Engineer: A tryptophan on a strand stands out at this site, beside a lysine-rich helix. The target is a bacterial YafQ family toxin from a type II toxin-antitoxin system: MLNLNWSSKYKKDFKNCIKRNYDLSLIETVINTLRIPEPLPAKYYNHLLQGDYKGCQECHIAPDWLLIYQVFDNELYLIRTGTHSDLFE

The starting minibinder is: QSLEYRVSEAFLLLWIFQRDDEHPGEDFKNEEDYLKVVRYLYRVLLFLRRKYPDDPEVRKILRETLKFRKKSKKFRRVLRKVIAE

Backbone model:
């Protein structure tokens, strides 16, 4: 399984998810799935990002709840999570 | 898997509380939001202590949280409210 790494911004985003009463089991499931170095199931709609997030991927945890991440050298980097507005404002 | 993820969550939240002590008001607008996040951390730590009491990382996060509890008046006060629930 990939090793987890958490950006400083992701930590604050996660705290916001708690404050918003998001179903945290959904993001746990996605993260655990991502830690398996296999293709992500299509239902998560993952794709490569450009611009400021070049080198990162995005996937969908739930409607209007995104996870931005990067896989590199046996590491899973959790970059950001939140609404489209939170991440692309 | 569940163990490692939950330990990571606990360390992440402890780091946020440590930052809030250094920079009050930057991560939490009010005590209600702070209390919600303290309550979540408490539930994670109870789960970890009950299910994995001998795990070295669980022992570490419990020790570090206790250390912070002794240091931070704000965290200690809010945690007492959470425990009393």
């Amino acid at each position: 399984m990939l090793n987890l790494n958490w950006s400083s911004k992701y930590k604050k985003d996660f705290k916001n998810c708690i404050k918003r009463n998001y179903d945290l089991s959904l993001i746990e499931t996605v993260i655990n799935t991502l830690r398996i170095p296999e293709p992500l199931p299509a239902k998560y709609y993952n794709h490569l990002l450009q611009g400021d997030y070049k080198g990162c991927q995005e996937c969908h945890i739930a409607p209007d709840w995104l996870l931005i991440y990067q896989v590199f050298d046996n590491e899973l980097y959790l970059i950001r999570t939140g609404t489209h507005s939170d991440l692309f404002e | 898997q569940s163990l490692e993820y939950r330990v990571s969550e606990a360390f992440l939240l402890l780091w946020i509380f440590q930052r809030d002590d250094e920079h009050p008001g930057e991560d939490f607008k009010n005590e209600e939001d702070y209390l919600k996040v303290v309550r979540y951390l408490y539930r994670v730590l109870l789960f970890l202590r009950r299910k994995y009491p001998d795990d070295p990382e669980v022992r570490k996060i419990l020790r570090e949280t206790l250390k912070f509890r002794k240091k931070s008046k704000k965290f200690r006060r809010v945690l007492r409210k959470v425990i009393a629930e």

Analyst: Every structure and effect here is predicted, and none comes from measurement.

Engineer: Binder L12, in helix 1, rests against target W6, Y10, K11 and F14. Is L12G predicted to bind more strongly, more weakly or the same?

Analyst: Much more weakly, with no reliable pose. The starting design seems to depend on that leucine's packing.

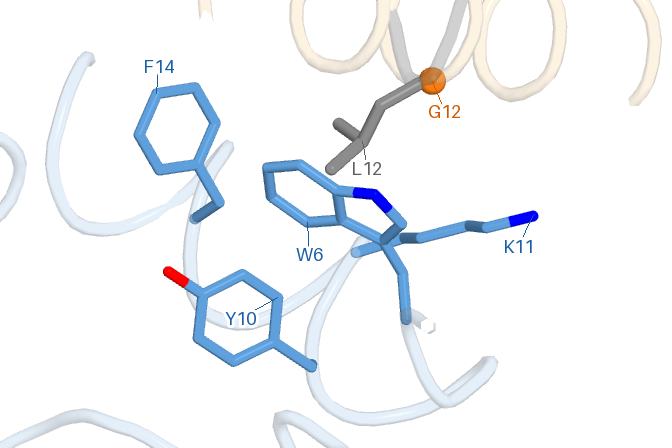
L12G is overlaid on the earlier pose, with the old side chain gray, the new residue orange and target W6, Y10, K11 and F14 blue. The close-ups each come from a single predicted structure, whose polar contacts are dashed; only those that persist from model to model count as bonds in the text.

Engineer: Binder E9 lies against target F14. Is E9L expected to enhance or reduce affinity?

Analyst: To reduce it sharply, leaving the placement uncertain. Leucine would ordinarily suit an aromatic neighbor, so the contacts don't explain this.

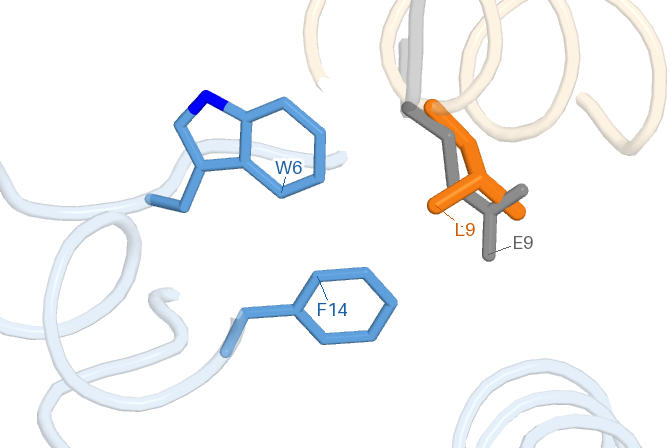
E9L is shown with target W6 and F14.

Engineer: Binder D33, in helix 2, forms a salt bridge with target K19. Does D33L leave predicted binding intact?

Analyst: No, it impairs it badly, and no convincing pose emerges. Losing the negative charge beside that lysine may be the cause.

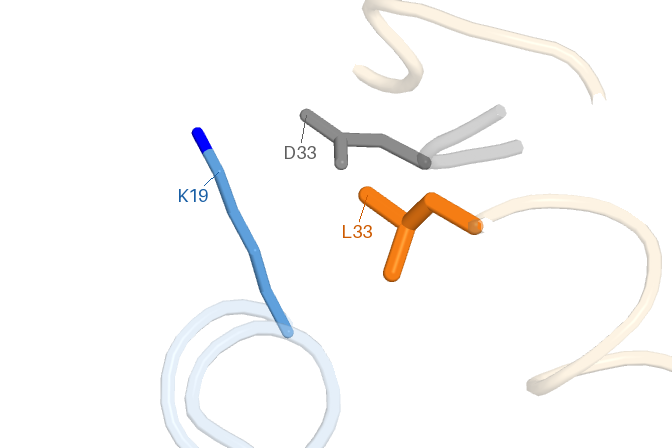
D33L is shown with target K19.

Engineer: Binder R6, in helix 1, pairs with target E28. Where does the prediction put R6E: stronger binder, weaker binder or no change?

Analyst: Weaker, without a dependable pose. An attraction probably turns into repulsion. The start remains the running best.

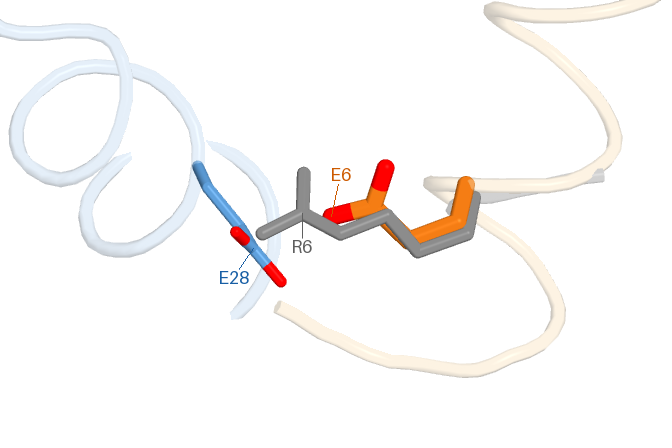
R6E is overlaid on the earlier pose beside target E28.

Engineer: This candidate combines I16V, D27E and E64K. Binder I16 in helix 1 touches target K11 and K12, loop residue D27 has a backbone hydrogen bond to target K15, and E64 in helix 3 has no consistent contact. Is the expected effect on affinity enhancing or reducing?

Analyst: Strongly enhancing, so this becomes the running best. V16 meets target K11 and K15, while E27 keeps the hydrogen bond and adds salt bridges to K12 and K15. Binder E27 and W15 also settle against K12. Glutamate's longer reach may help, but this candidate cannot separate the mutations' effects.

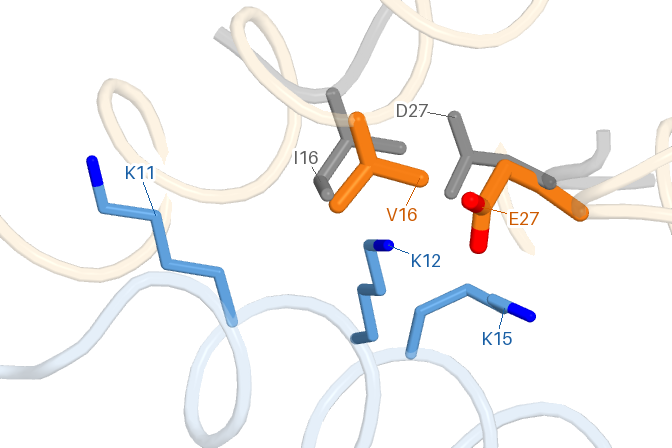
D27E and I16V are shown with target K11, K12 and K15.

Engineer: In that design, binder Y5 touches target E28 and I31, V16 touches K11 and K15, and V37 in helix 2 touches K15 and I18. Does modelled binding survive Y5S, V16W and V37F together?

Analyst: No, it suffers severely, and the placement is unresolved. Lost packing at position 5 or crowding by the new rings could each contribute.

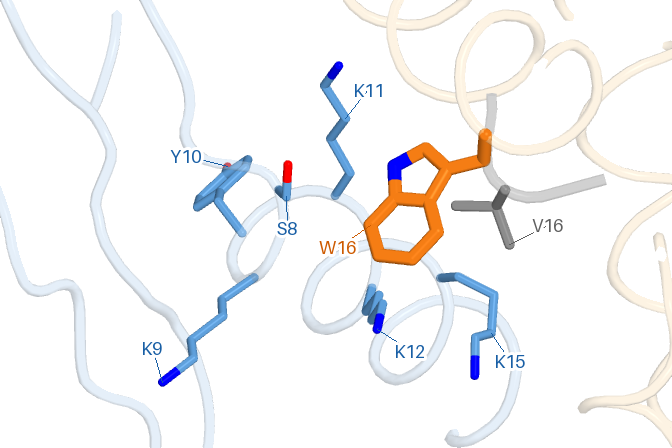
V16W is overlaid on the earlier pose near target K11, K12 and K15.

Engineer: Binder D33 now leans on target K19 without the salt bridge. Is D33W predicted to be a stronger binder, a weaker one or no different?

Analyst: Far weaker, with no trustworthy pose. Like leucine, tryptophan may be too large and greasy beside that lysine's charged tip.

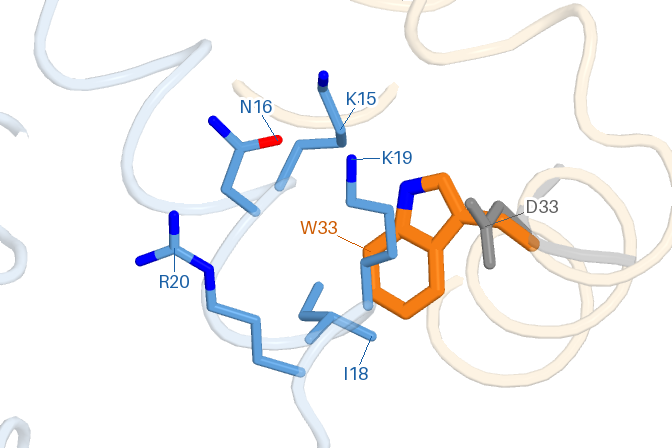
D33W is overlaid on the earlier pose near target K15, I18 and K19.

Engineer: Binder K29 sits in the loop with no lasting target contact. Should we expect K29D to raise or lower affinity?

Analyst: To raise it greatly, and the mutation joins the running best. D29 forms a salt bridge with target K19, and binder K36 now touches that lysine too. An acid likely suits this positive surface better than another lysine.

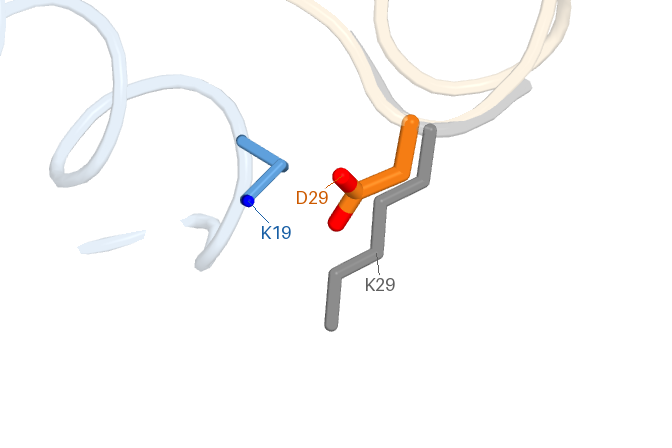
K29D is shown with target K19.

Engineer: Binder R19, in helix 1, sits near the like charge of target K12. Does R19Y preserve predicted binding?

Analyst: No, it weakens it heavily, and no clear pose remains. Removing a repulsion sounds helpful, so the contacts offer no explanation.

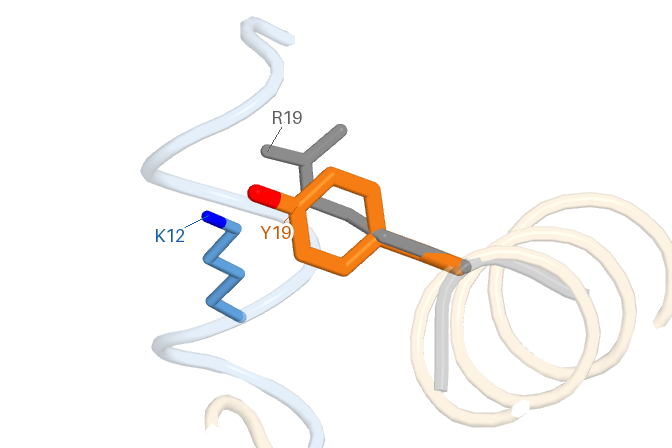
R19Y is overlaid on the earlier pose beside target K12.

Engineer: Binder V16 contacts target K11 and K15, and V16I restores the starting residue. Is computed binding stronger, weaker or unchanged?

Analyst: Much weaker. Isoleucine touches target K11 and K12, giving up K15, and binder K36 loses its packing against K19. This isolates valine's advantage in the running best, perhaps because its smaller size fits better among the lysine stems.

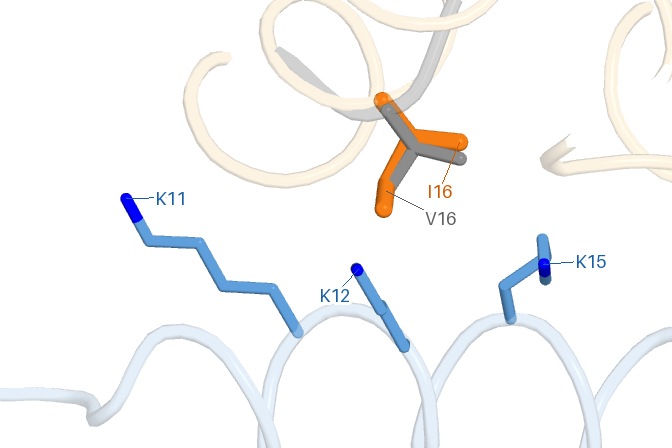
V16I is shown with target K11, K12 and K15.

Engineer: Binder Y5 meets target E28 and I31, R19 is near K12, and D33 touches K19. Are Y5F, R19A and D33N together expected to enhance or reduce affinity?

Analyst: To reduce it greatly, with the binder's position in doubt. A hydroxyl, a long basic side chain and a negative charge vanish together, so none can be singled out.

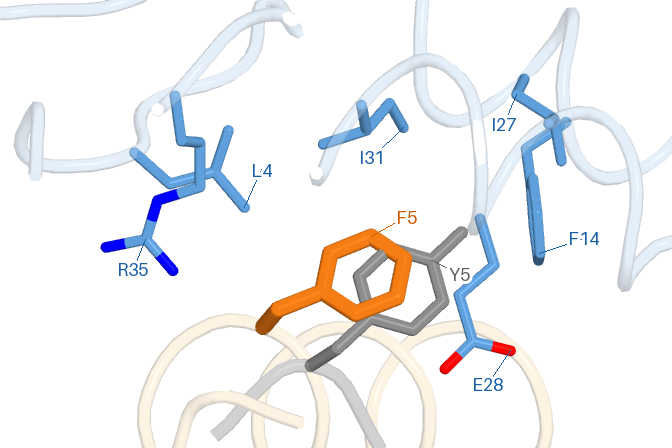
Y5F is shown with target residues including E28 and I31.

Engineer: Binder R6 pairs with target E28, E9 touches F14, and L13 covers F14 and I18. Do R6P, E9I and L13E leave modelled binding intact?

Analyst: No, they damage it severely. The binder takes a different pose, in which none of these positions holds a steady contact. Proline may distort helix 1, and glutamate may be unwelcome on the hydrophobic patch, but each mutation's share is unknown.

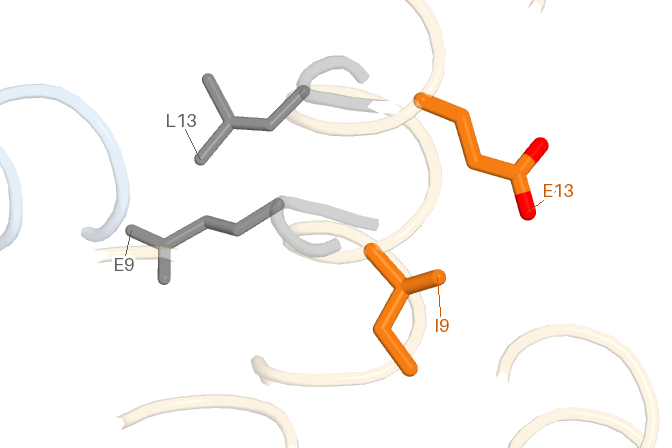
L13E and E9I are shown with the old binder overlaid on the new pose and no target residue near enough to draw.

Engineer: R6K changes the binder residue that forms the salt bridge to target E28. Stronger, weaker or no change in predicted binding?

Analyst: Essentially no change, and the running best keeps R6. Lysine retains the bridge, though binder E9 now sits near the like charge of E28. Positive charge seems to matter more than shape here.

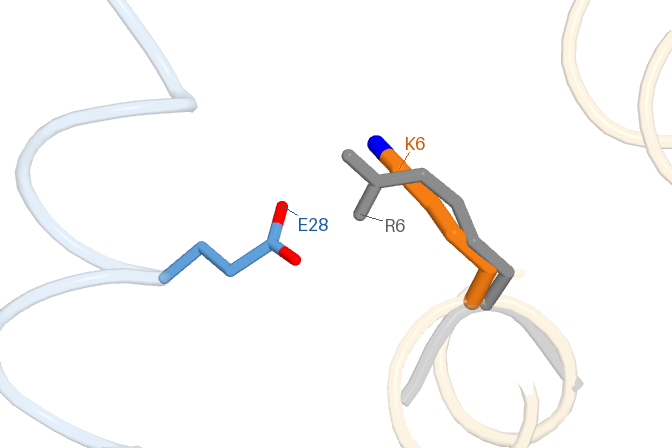
R6K is shown with target E28.

Engineer: Binder L12 still contacts target W6, Y10, K11 and F14. On the current running best, is L12G expected to enhance or reduce affinity?

Analyst: To enhance it, and it is carried forward. G12 only grazes target W6 and K11, but binder S8 gains a hydrogen bond to W6, E9 rests against W6, and E4 against target R35. Binder K36 loses its packing on K19. The same mutation hurt the start badly, so perhaps the loop's added salt bridges now hold the binder while helix 1 settles around the tryptophan.

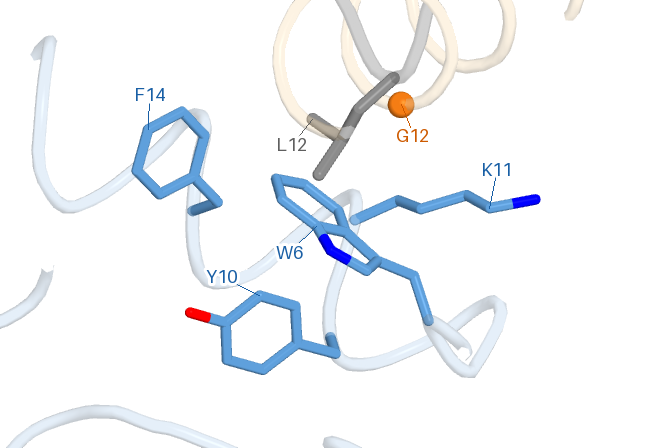
L12G is shown with target W6, Y10, K11 and F14.

Engineer: With glycine in place, binder R6 still pairs with target E28. Does predicted binding withstand R6E now?

Analyst: No, it is impaired. E6 sits close to E28, where the acids presumably repel. That fits the tolerance for lysine.

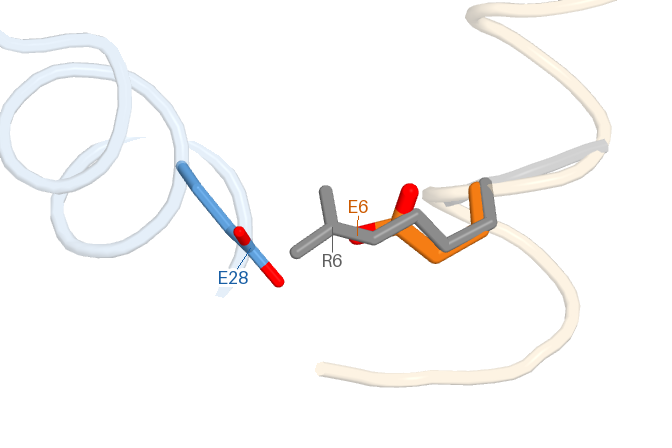
R6E is shown with target E28.

Engineer: Binder V16 lies against target K11 and K15. How does the prediction sort V16E: stronger, weaker or unchanged?

Analyst: Far weaker. E16 touches target K11, K12 and K15 and even forms a salt bridge with K15. However, binder W15 loses its packing against target S8 and K12, as does binder E27 against K12. The new charge pair probably cannot repay the disturbance to its neighbors.

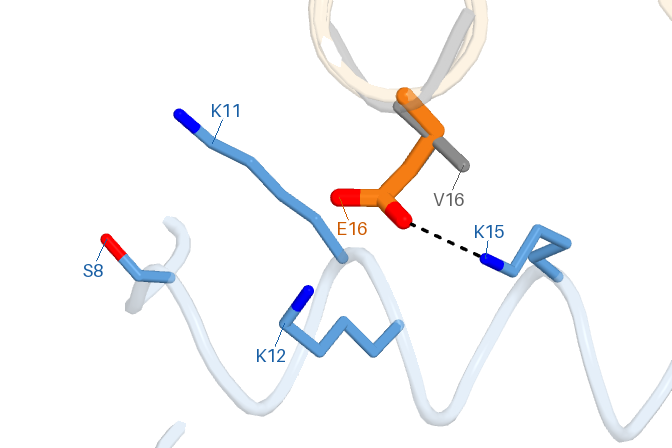
V16E is shown with target S8, K11, K12 and K15.

Engineer: Which candidate is best overall?

Analyst: The one carrying L12G, I16V, D27E, K29D and E64K. It has a confidently modelled interface and is predicted to bind far better than the start: QSLEYRVSEAFGLLWVFQRDDEHPGEEFDNEEDYLKVVRYLYRVLLFLRRKYPDDPEVRKILRKTLKFRKKSKKFRRVLRKVIAE

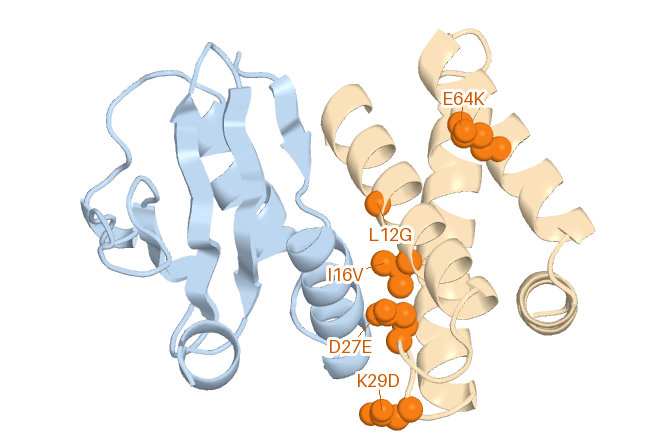
The final complex shows the target in pale blue, the binder in pale orange and side chains differing from the start as orange spheres.

Engineer: What does this target want from a binder?

Analyst: The predictions favor hydrophobic packing flanked by matched charges. Binder L13, V37 and Y40 cover the patch around target F14 and I18, Y5 lies on I31, and binder S8 and E9 meet W6. Acidic loop residues at 27 and 29 pair with target K12, K15 and K19, while binder W15, F28 and a compact V16 line the lysines. Early in helix 1, binder E4 pairs with target R35, and a positive residue at 6 with E28.

They favor glycine at binder position 12 only in the design that already has the other mutations. They also favor keeping E9 and R19, and avoiding an acid at 6, larger residues at 16 and bulky hydrophobic ones at 33.